# Side-chain substitutions in a nanobody against a THAP4-like beta-barrel

How can a binder grip a beta-sheet on which nonpolar side chains lie among acidic and basic ones? It must cover the nonpolar patches while leaving each charge with water or a polar partner. Here a nanobody faces this problem on a bacterial THAP4-like heme-binding beta-barrel domain-containing protein. All structures and binding outcomes are computed predictions, not laboratory measurements.

Target: MAHENDTDYGPLSGLIGSWRGDKGMDVAPEPEGPDDNPYYETITFEAAGDVDNAGEQFLAIVHYKQLVQRKSNDEVFHHQVGYWLWDADSELLMQSFTIPRAVALVAGGKASVSGQTVVLDVAAGGDAPEWPVAQSPFMVEKARTLAFEQRLIVTSDHLSYRQTTLLDIYGKPFEHTDQNELQRVR

Starting nanobody: EVQLVESGGGVVQPGGSLRLSCAASGFSISKFNLYWYRQAAGIERELIASILPLGLTVYVDSVKGRFTISRDNSENTMYLQMNSLRAEDTGLYYCAAMGIVRNRRGELVYLEYWGQGTLVTVSS

A model of the two together, with the target as the first chain:
Amino acid sequence: MAHENDTDYGPLSGLIGSWRGDKGMDVAPEPEGPDDNPYYETITFEAAGDVDNAGEQFLAIVHYKQLVQRKSNDEVFHHQVGYWLWDADSELLMQSFTIPRAVALVAGGKASVSGQTVVLDVAAGGDAPEWPVAQSPFMVEKARTLAFEQRLIVTSDHLSYRQTTLLDIYGKPFEHTDQNELQRVR
Amino acid sequence: EVQLVESGGGVVQPGGSLRLSCAASGFSISKFNLYWYRQAAGIERELIASILPLGLTVYVDSVKGRFTISRDNSENTMYLQMNSLRAEDTGLYYCAAMGIVRNRRGELVYLEYWGQGTLVTVSS
Repeated sequence: MAHENDTDYGPLSGLIGSWRGDKGMDVAPEPEGPDDNPYYETITFEAAGDVDNAGEQFLAIVHYKQLVQRKSNDEVFHHQVGYWLWDADSELLMQSFTIPRAVALVAGGKASVSGQTVVLDVAAGGDAPEWPVAQSPFMVEKARTLAFEQRLIVTSDHLSYRQTTLLDIYGKPFEHTDQNELQRVR
Repeated sequence: EVQLVESGGGVVQPGGSLRLSCAASGFSISKFNLYWYRQAAGIERELIASILPLGLTVYVDSVKGRFTISRDNSENTMYLQMNSLRAEDTGLYYCAAMGIVRNRRGELVYLEYWGQGTLVTVSS
């Protein structure tokens, strides 16, 4: 039974709340080369208590939803739901999420604290076989996700991130890079 | 002036090894995705290895297990160790750096830098 108010969220605690940013840049793969997409975004993080795995691993859990809209036409072009997970005993940081393209992953890494700044680093795929990317047969054939890497930096009122998803699309590797800076709303 | 300069190419027999270097100047590689591409005669340039800012690597199947990409942010250089070379590895090898940085006006911009290439010839 999770008691959200009693859970120690460790390095995840500063995430909890709602965040808005309008300085985002998405570099999307295209057959003729990368395409730049300015965007704005909302991310909501909710405390989700704790769980134990097999009585041995105890995780603090933060649920999140991310909505990204193209500035040029307000079109939603990315949304994602997932969890940030913190194992205090092993100091293991994890992020698990799905996107509405039949791709899901668990990324692993570490959190670093310096003063009031928290850095969350996670990766999945590539030469990290313990953090696989799951994807449908169509996505494996036509738009395979090869790797994911993210650095997220948070203070009490500022959040920034940079992430790269490496893809095999159109028979060629492509980079899908997103970066934004967000301010706390709530 | 921003530059990427490859070195280490040459002629080698099948089964041999080479180590390519890519030295960057005029910018720091630390926040960039770094890549090695190769181009055989008459063929489009193909990506063969990638290394991301936090160290995650990705290889195409044809070089996996034989080639190792690495980066040294303190020396502002990346490398490609190529072992067990085959005739089909012959080509012009390019390094590339790609990333999003903040310019002097505080705006995010996408940057893409390429080297001039270094020739690798695998022949008996």

Numbering is sequential along each chain and follows no antibody scheme. Each trial makes a substitution in the baseline, the best nanobody so far.

## Trial 1: N33->D

Q: Binder N33, in CDR1, lies against target T164 and E175 and hydrogen-bonds to both. Is the N33->D variant predicted to bind more strongly?

A: No, it is predicted to bind far more weakly, and N33 stays. The variant cannot be placed reliably on the target. Aspartate probably fails because it replaces a hydrogen-bond donor with a negative charge beside acidic E175.

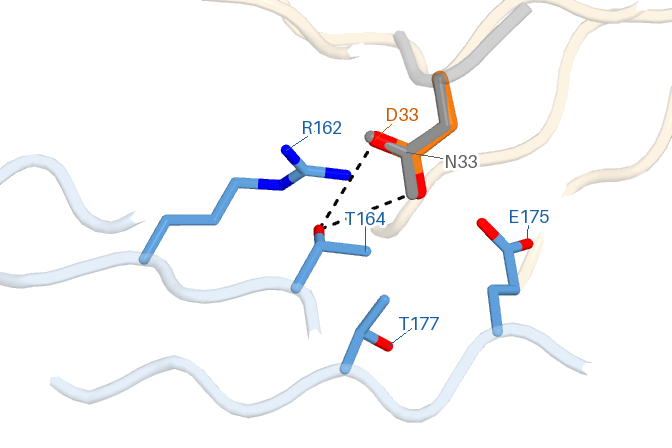
Binder N33->D, with the old side chain gray, the new one orange, and target R162, T164, E175 and T177 blue. Here and below, any dashes link polar atoms that lie close in one sampled model; the discussion ignores those that don't recur across predictions.

## Trial 2: L52->P

Q: Binder L52, in CDR2, rests on target E149, T164 and L166. Following L52->P, how does predicted binding compare with the baseline?

A: It is far worse, so L52 stays. No dependable binding arrangement emerges. Proline likely cannot fill leucine's space, and its ring may distort the backbone.

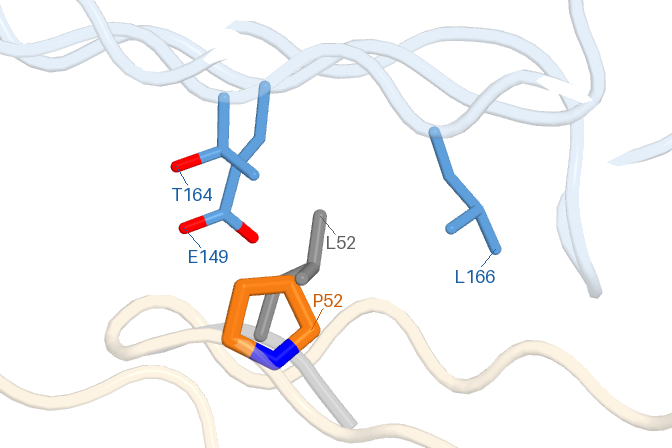
Binder L52->P with target E149, T164 and L166.

## Trial 3: L108->Y

Q: Binder L108, in CDR3, touches target M25 and Q179. Does L108->Y make the binder less effective?

A: No, it is predicted to be about equally effective, and L108 stays. Tyrosine keeps those contacts, reaches target K23 and E181, and hydrogen-bonds to E181. The added contacts bring no evident gain.

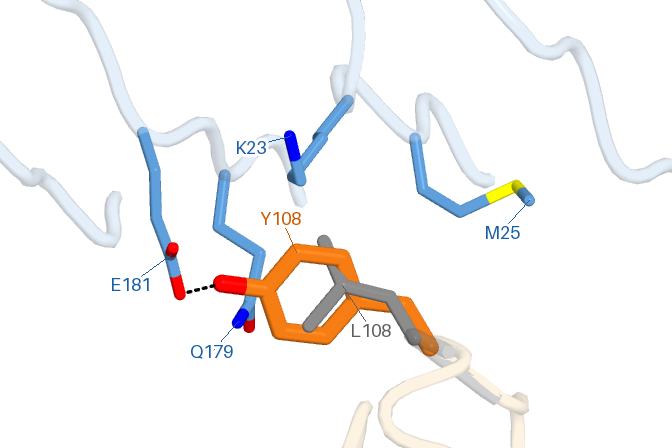
Binder L108->Y with target K23, M25, Q179 and E181.

## Trial 4: L54->D

Q: Binder L54, in CDR2, lies across target D121, E149 and R151, with a backbone hydrogen bond to E149. Is L54->D favourable or unfavourable for predicted binding?

A: Strongly unfavourable, so L54 stays. The variant's position on the target is uncertain. Aspartate offers less nonpolar surface and is probably repelled by D121 and E149, despite the nearby arginine.

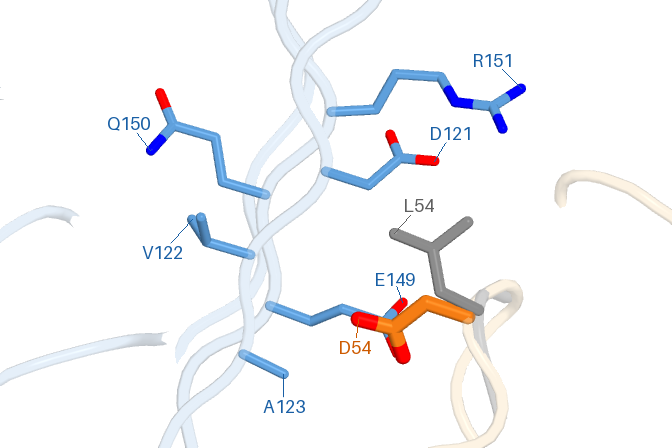
The L54->D variant laid onto the baseline's pose, with target D121, E149 and R151 among the residues drawn.

## Trial 5: Y110->S

Q: Binder Y110, in CDR3, contacts target V27 and P34. Where does Y110->S belong: stronger binder, weaker binder or no change?

A: No appreciable change is predicted, and Y110 stays. Serine still touches V27 and trades P34 for a hydrogen bond to target D36. The exchange may balance out, or this position may contribute little.

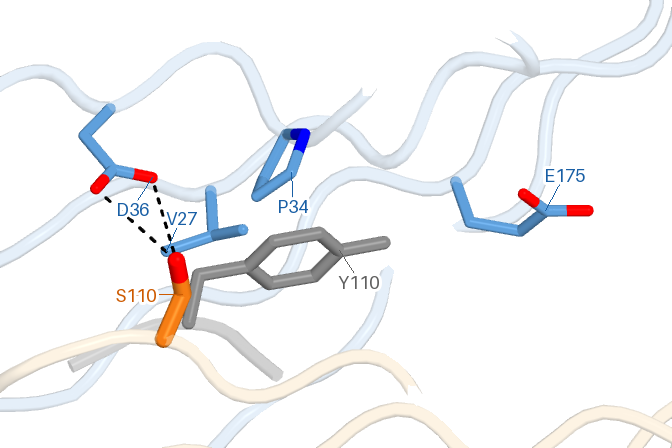
Binder Y110->S with target V27, P34, D36 and E175.

## Trial 6: K31->E

Q: Binder K31, in CDR1, makes a backbone hydrogen bond to target R162. Is the K31->E variant predicted to bind more strongly?

A: Yes, and it becomes the baseline. Glutamate forms a salt bridge with R162. Reversing the charge beside this arginine plausibly turns repulsion into attraction.

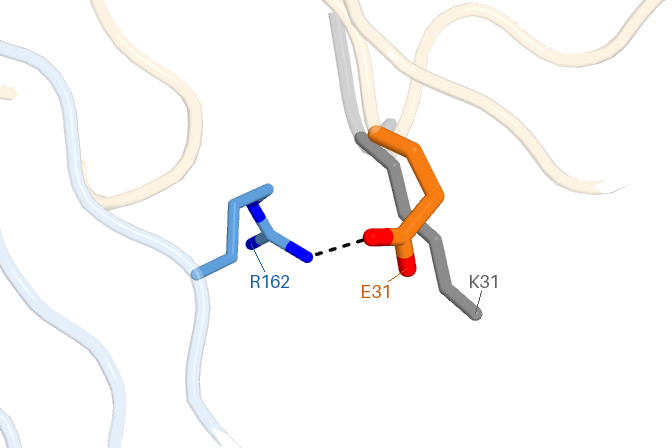
Binder K31->E with target R162.

## Trial 7: L52->G

Q: Binder L52 still sits against target E149, T164 and L166. After L52->G, how does predicted binding compare with the baseline?

A: It is far worse, and L52 stays. Glycine only grazes E149. Removing the side chain probably leaves a gap and loosens CDR2, which suggests that proline's problem also involves lost packing.

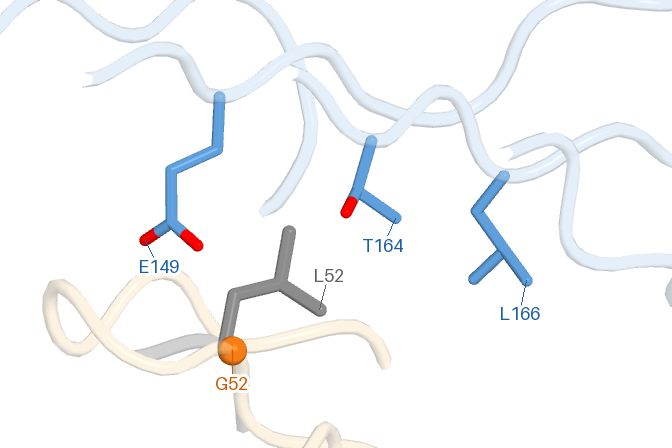
Binder L52->G with target E149, T164 and L166.

## Trial 8: T57->N

Q: Binder T57, in CDR2, hydrogen-bonds through backbone and side chain to D127 in a target loop. Does T57->N make the binder less effective?

A: Yes, it is predicted to be less effective, so T57 stays. Asparagine keeps those bonds and also presses against D127, so the contacts do not explain the loss. Threonine's branching next to the backbone may better support the local conformation.

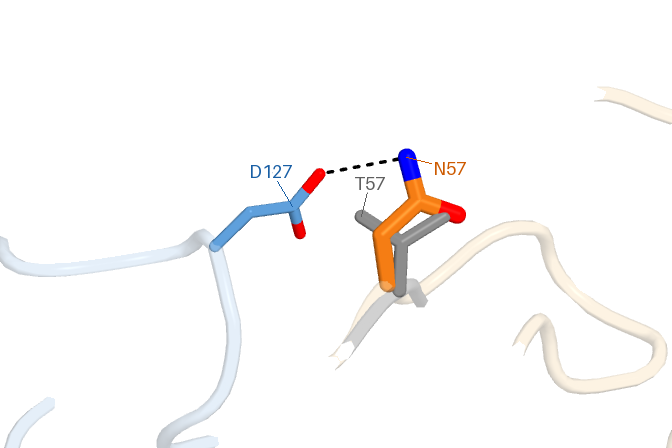
Binder T57->N with target D127.

## Trial 9: L56->I

Q: Binder L56, in CDR2, touches target A123, A147 and E149, with a backbone hydrogen bond to E149. Is L56->I favourable or unfavourable for predicted binding?

A: Favourable, and I56 joins E31 in the baseline. Isoleucine retains these interactions and also meets target A124, G125 and G126. Its different branching seems to fit the small residues where the strand becomes a loop.

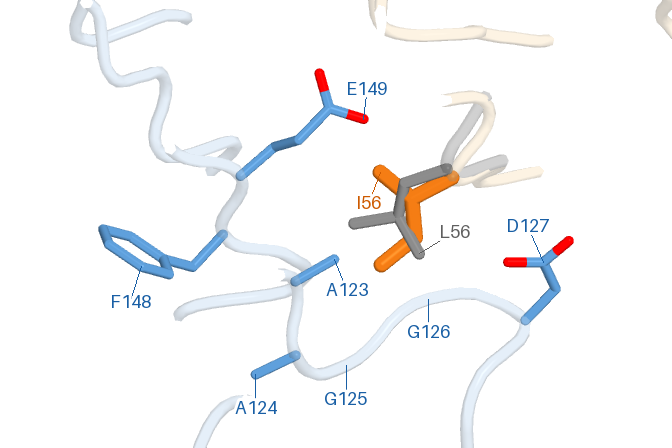
Binder L56->I with target A123 through D127, F148 and E149.

## Trial 10: M98->R

Q: Binder M98, in CDR3, only brushes target E175. Does M98->R give a stronger binder, a weaker binder or no change?

A: A stronger binder is predicted, and R98 enters the baseline. Arginine settles against E175, where its positive charge probably helps, although no salt bridge appears. Binder N33 gains a hydrogen bond to target R162 and loses its packing against target T164, while binder E31 exchanges its salt bridge with R162 for a backbone hydrogen bond. These shifts may also contribute.

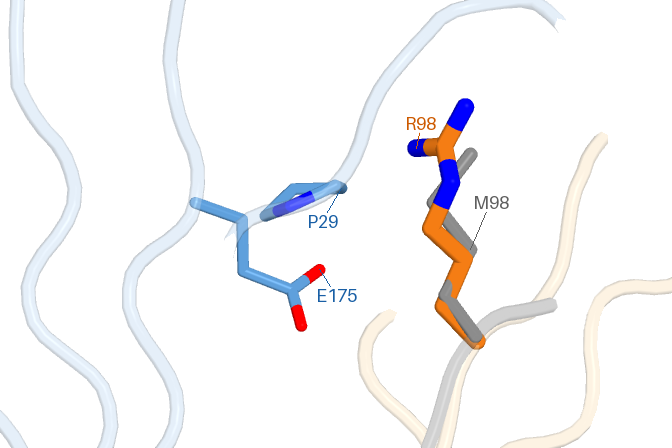
Binder M98->R with target P29 and E175.

## Trial 11: I100->L

Q: Binder I100, in CDR3, covers target M25, V27, T177 and Q179. Is the I100->L variant predicted to bind more strongly?

A: No, it appears comparable, and I100 stays. Leucine keeps all these neighbours except Q179. This patch seems to accept either nonpolar shape.

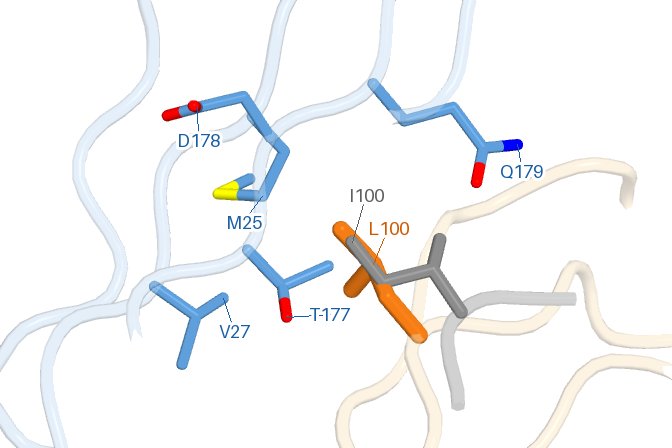
Binder I100->L with target M25, V27, T177, D178 and Q179.

## Trial 12: S50->M

Q: Binder S50, in CDR2, makes only glancing contact with target L166. Following S50->M, how does predicted binding compare with the baseline?

A: It is far worse, so S50 stays. Methionine rests against L166. At target R162, binder E31 regains its salt bridge and binder N33 loses its hydrogen bond. These changes hardly explain so large a loss, but the longer side chain may crowd the interface.

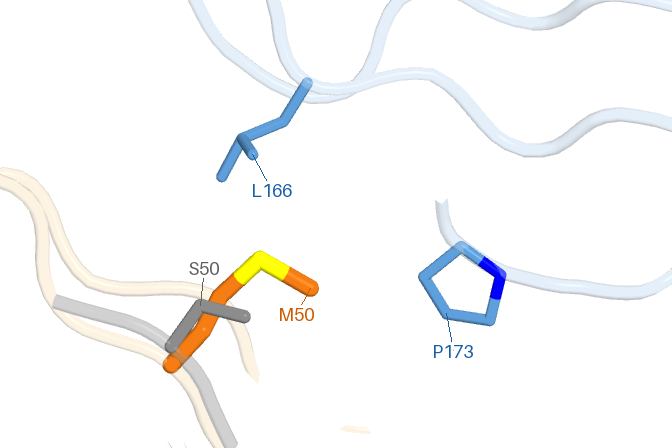
Binder S50->M with target L166 and P173.

## Trial 13: L54->A

Q: Binder L54 now contacts target D121 and E149, keeping its backbone hydrogen bond to E149. Does L54->A make the binder less effective?

A: Yes, weaker binding is predicted, and L54 stays. Alanine keeps the interactions with E149 but no longer reaches D121, and binder I56 loses its backbone bond to E149. Binder E31 regains its salt bridge to target R162, and binder N33 its packing against target T164, without making up the difference. Leucine's bulk probably steadies CDR2, and aspartate's larger penalty suggests an added cost from charge.

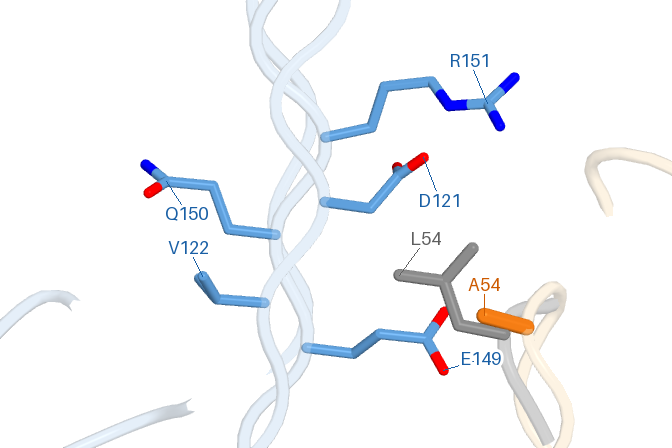
Binder L54->A with target D121, V122, E149, Q150 and R151.

## Trial 14: L52->Y

Q: Binder L52 occupies the patch formed by target E149, T164 and L166. Is L52->Y favourable or unfavourable for predicted binding?

A: Strongly unfavourable, and L52 stays. Tyrosine keeps those contacts and reaches target E175 with a hydrogen bond, while binder Y35 and L54 gain packing. However, binder N33 loses its hydrogen bond to T164, and binder G55 and I56 lose their backbone bonds to E149. The ring probably displaces its neighbours. Together with proline and glycine, it points to a need for leucine's size and shape.

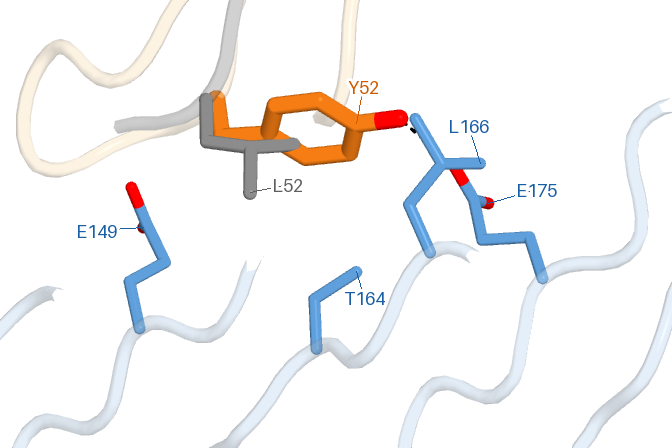
Binder L52->Y with target E149, T164, L166 and E175.

## Trial 15: Y35->I

Q: Binder Y35, in CDR1, hydrogen-bonds to target E175. Where does Y35->I belong: stronger binder, weaker binder or no change?

A: A much weaker binder is predicted, so Y35 stays. Isoleucine touches E175 but has no hydroxyl, probably leaving the carboxylate short of a partner. Binder N33 also loses its bond to target R162. Salt bridges from binder E31 and E44 to target R162 and K172, respectively, do not compensate, nor does contact between binder L54 and target R151.

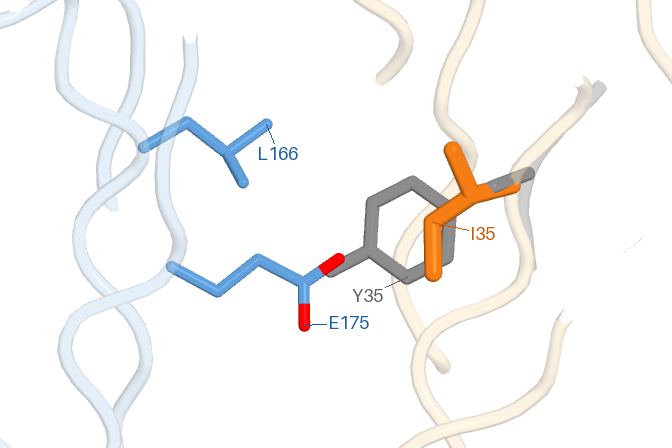
Binder Y35->I with target L166 and E175.

## The design with K31->E, L56->I and M98->R

The best design carries these substitutions and is predicted to bind far better than the starting nanobody, with a confidently modelled interface.

Final nanobody: EVQLVESGGGVVQPGGSLRLSCAASGFSISEFNLYWYRQAAGIERELIASILPLGITVYVDSVKGRFTISRDNSENTMYLQMNSLRAEDTGLYYCAARGIVRNRRGELVYLEYWGQGTLVTVSS

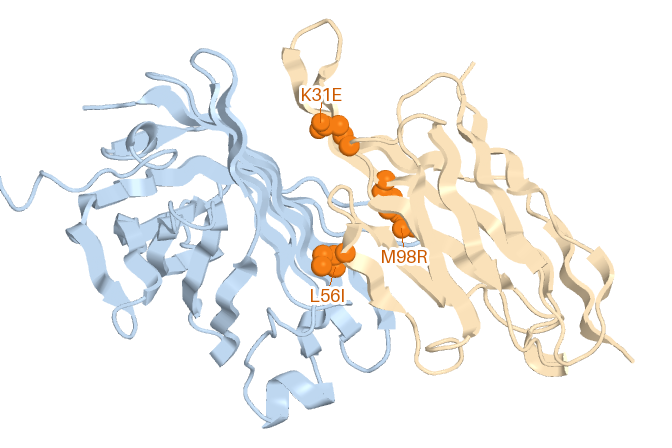
The final complex, with the target pale blue, the binder pale orange, and the side chains changed by K31->E, L56->I and M98->R as orange spheres.

## What this target wants from a binder

The predictions favour a closely fitted CDR2, with leucine at binder positions 52 and 54, isoleucine at 56 and threonine at 57. This stretch combines packing with backbone hydrogen bonds to target E149 and D127. At binder position 50, small serine is much preferred to methionine.

Around target E175, they favour hydrogen-bond donors at binder N33 and Y35, with arginine at 98. Beside target R162, they prefer glutamate to lysine at binder position 31, even though its salt bridge comes and goes. Binder positions 100, 108 and 110 tolerate the substitutions tried.

The predictions argue against aspartate at binder positions 33 or 54, trimming the CDR2 leucines, adding bulk at 50 or 52, and replacing Y35 with a purely nonpolar side chain. They reward fit and local charge complementarity more reliably than added contact.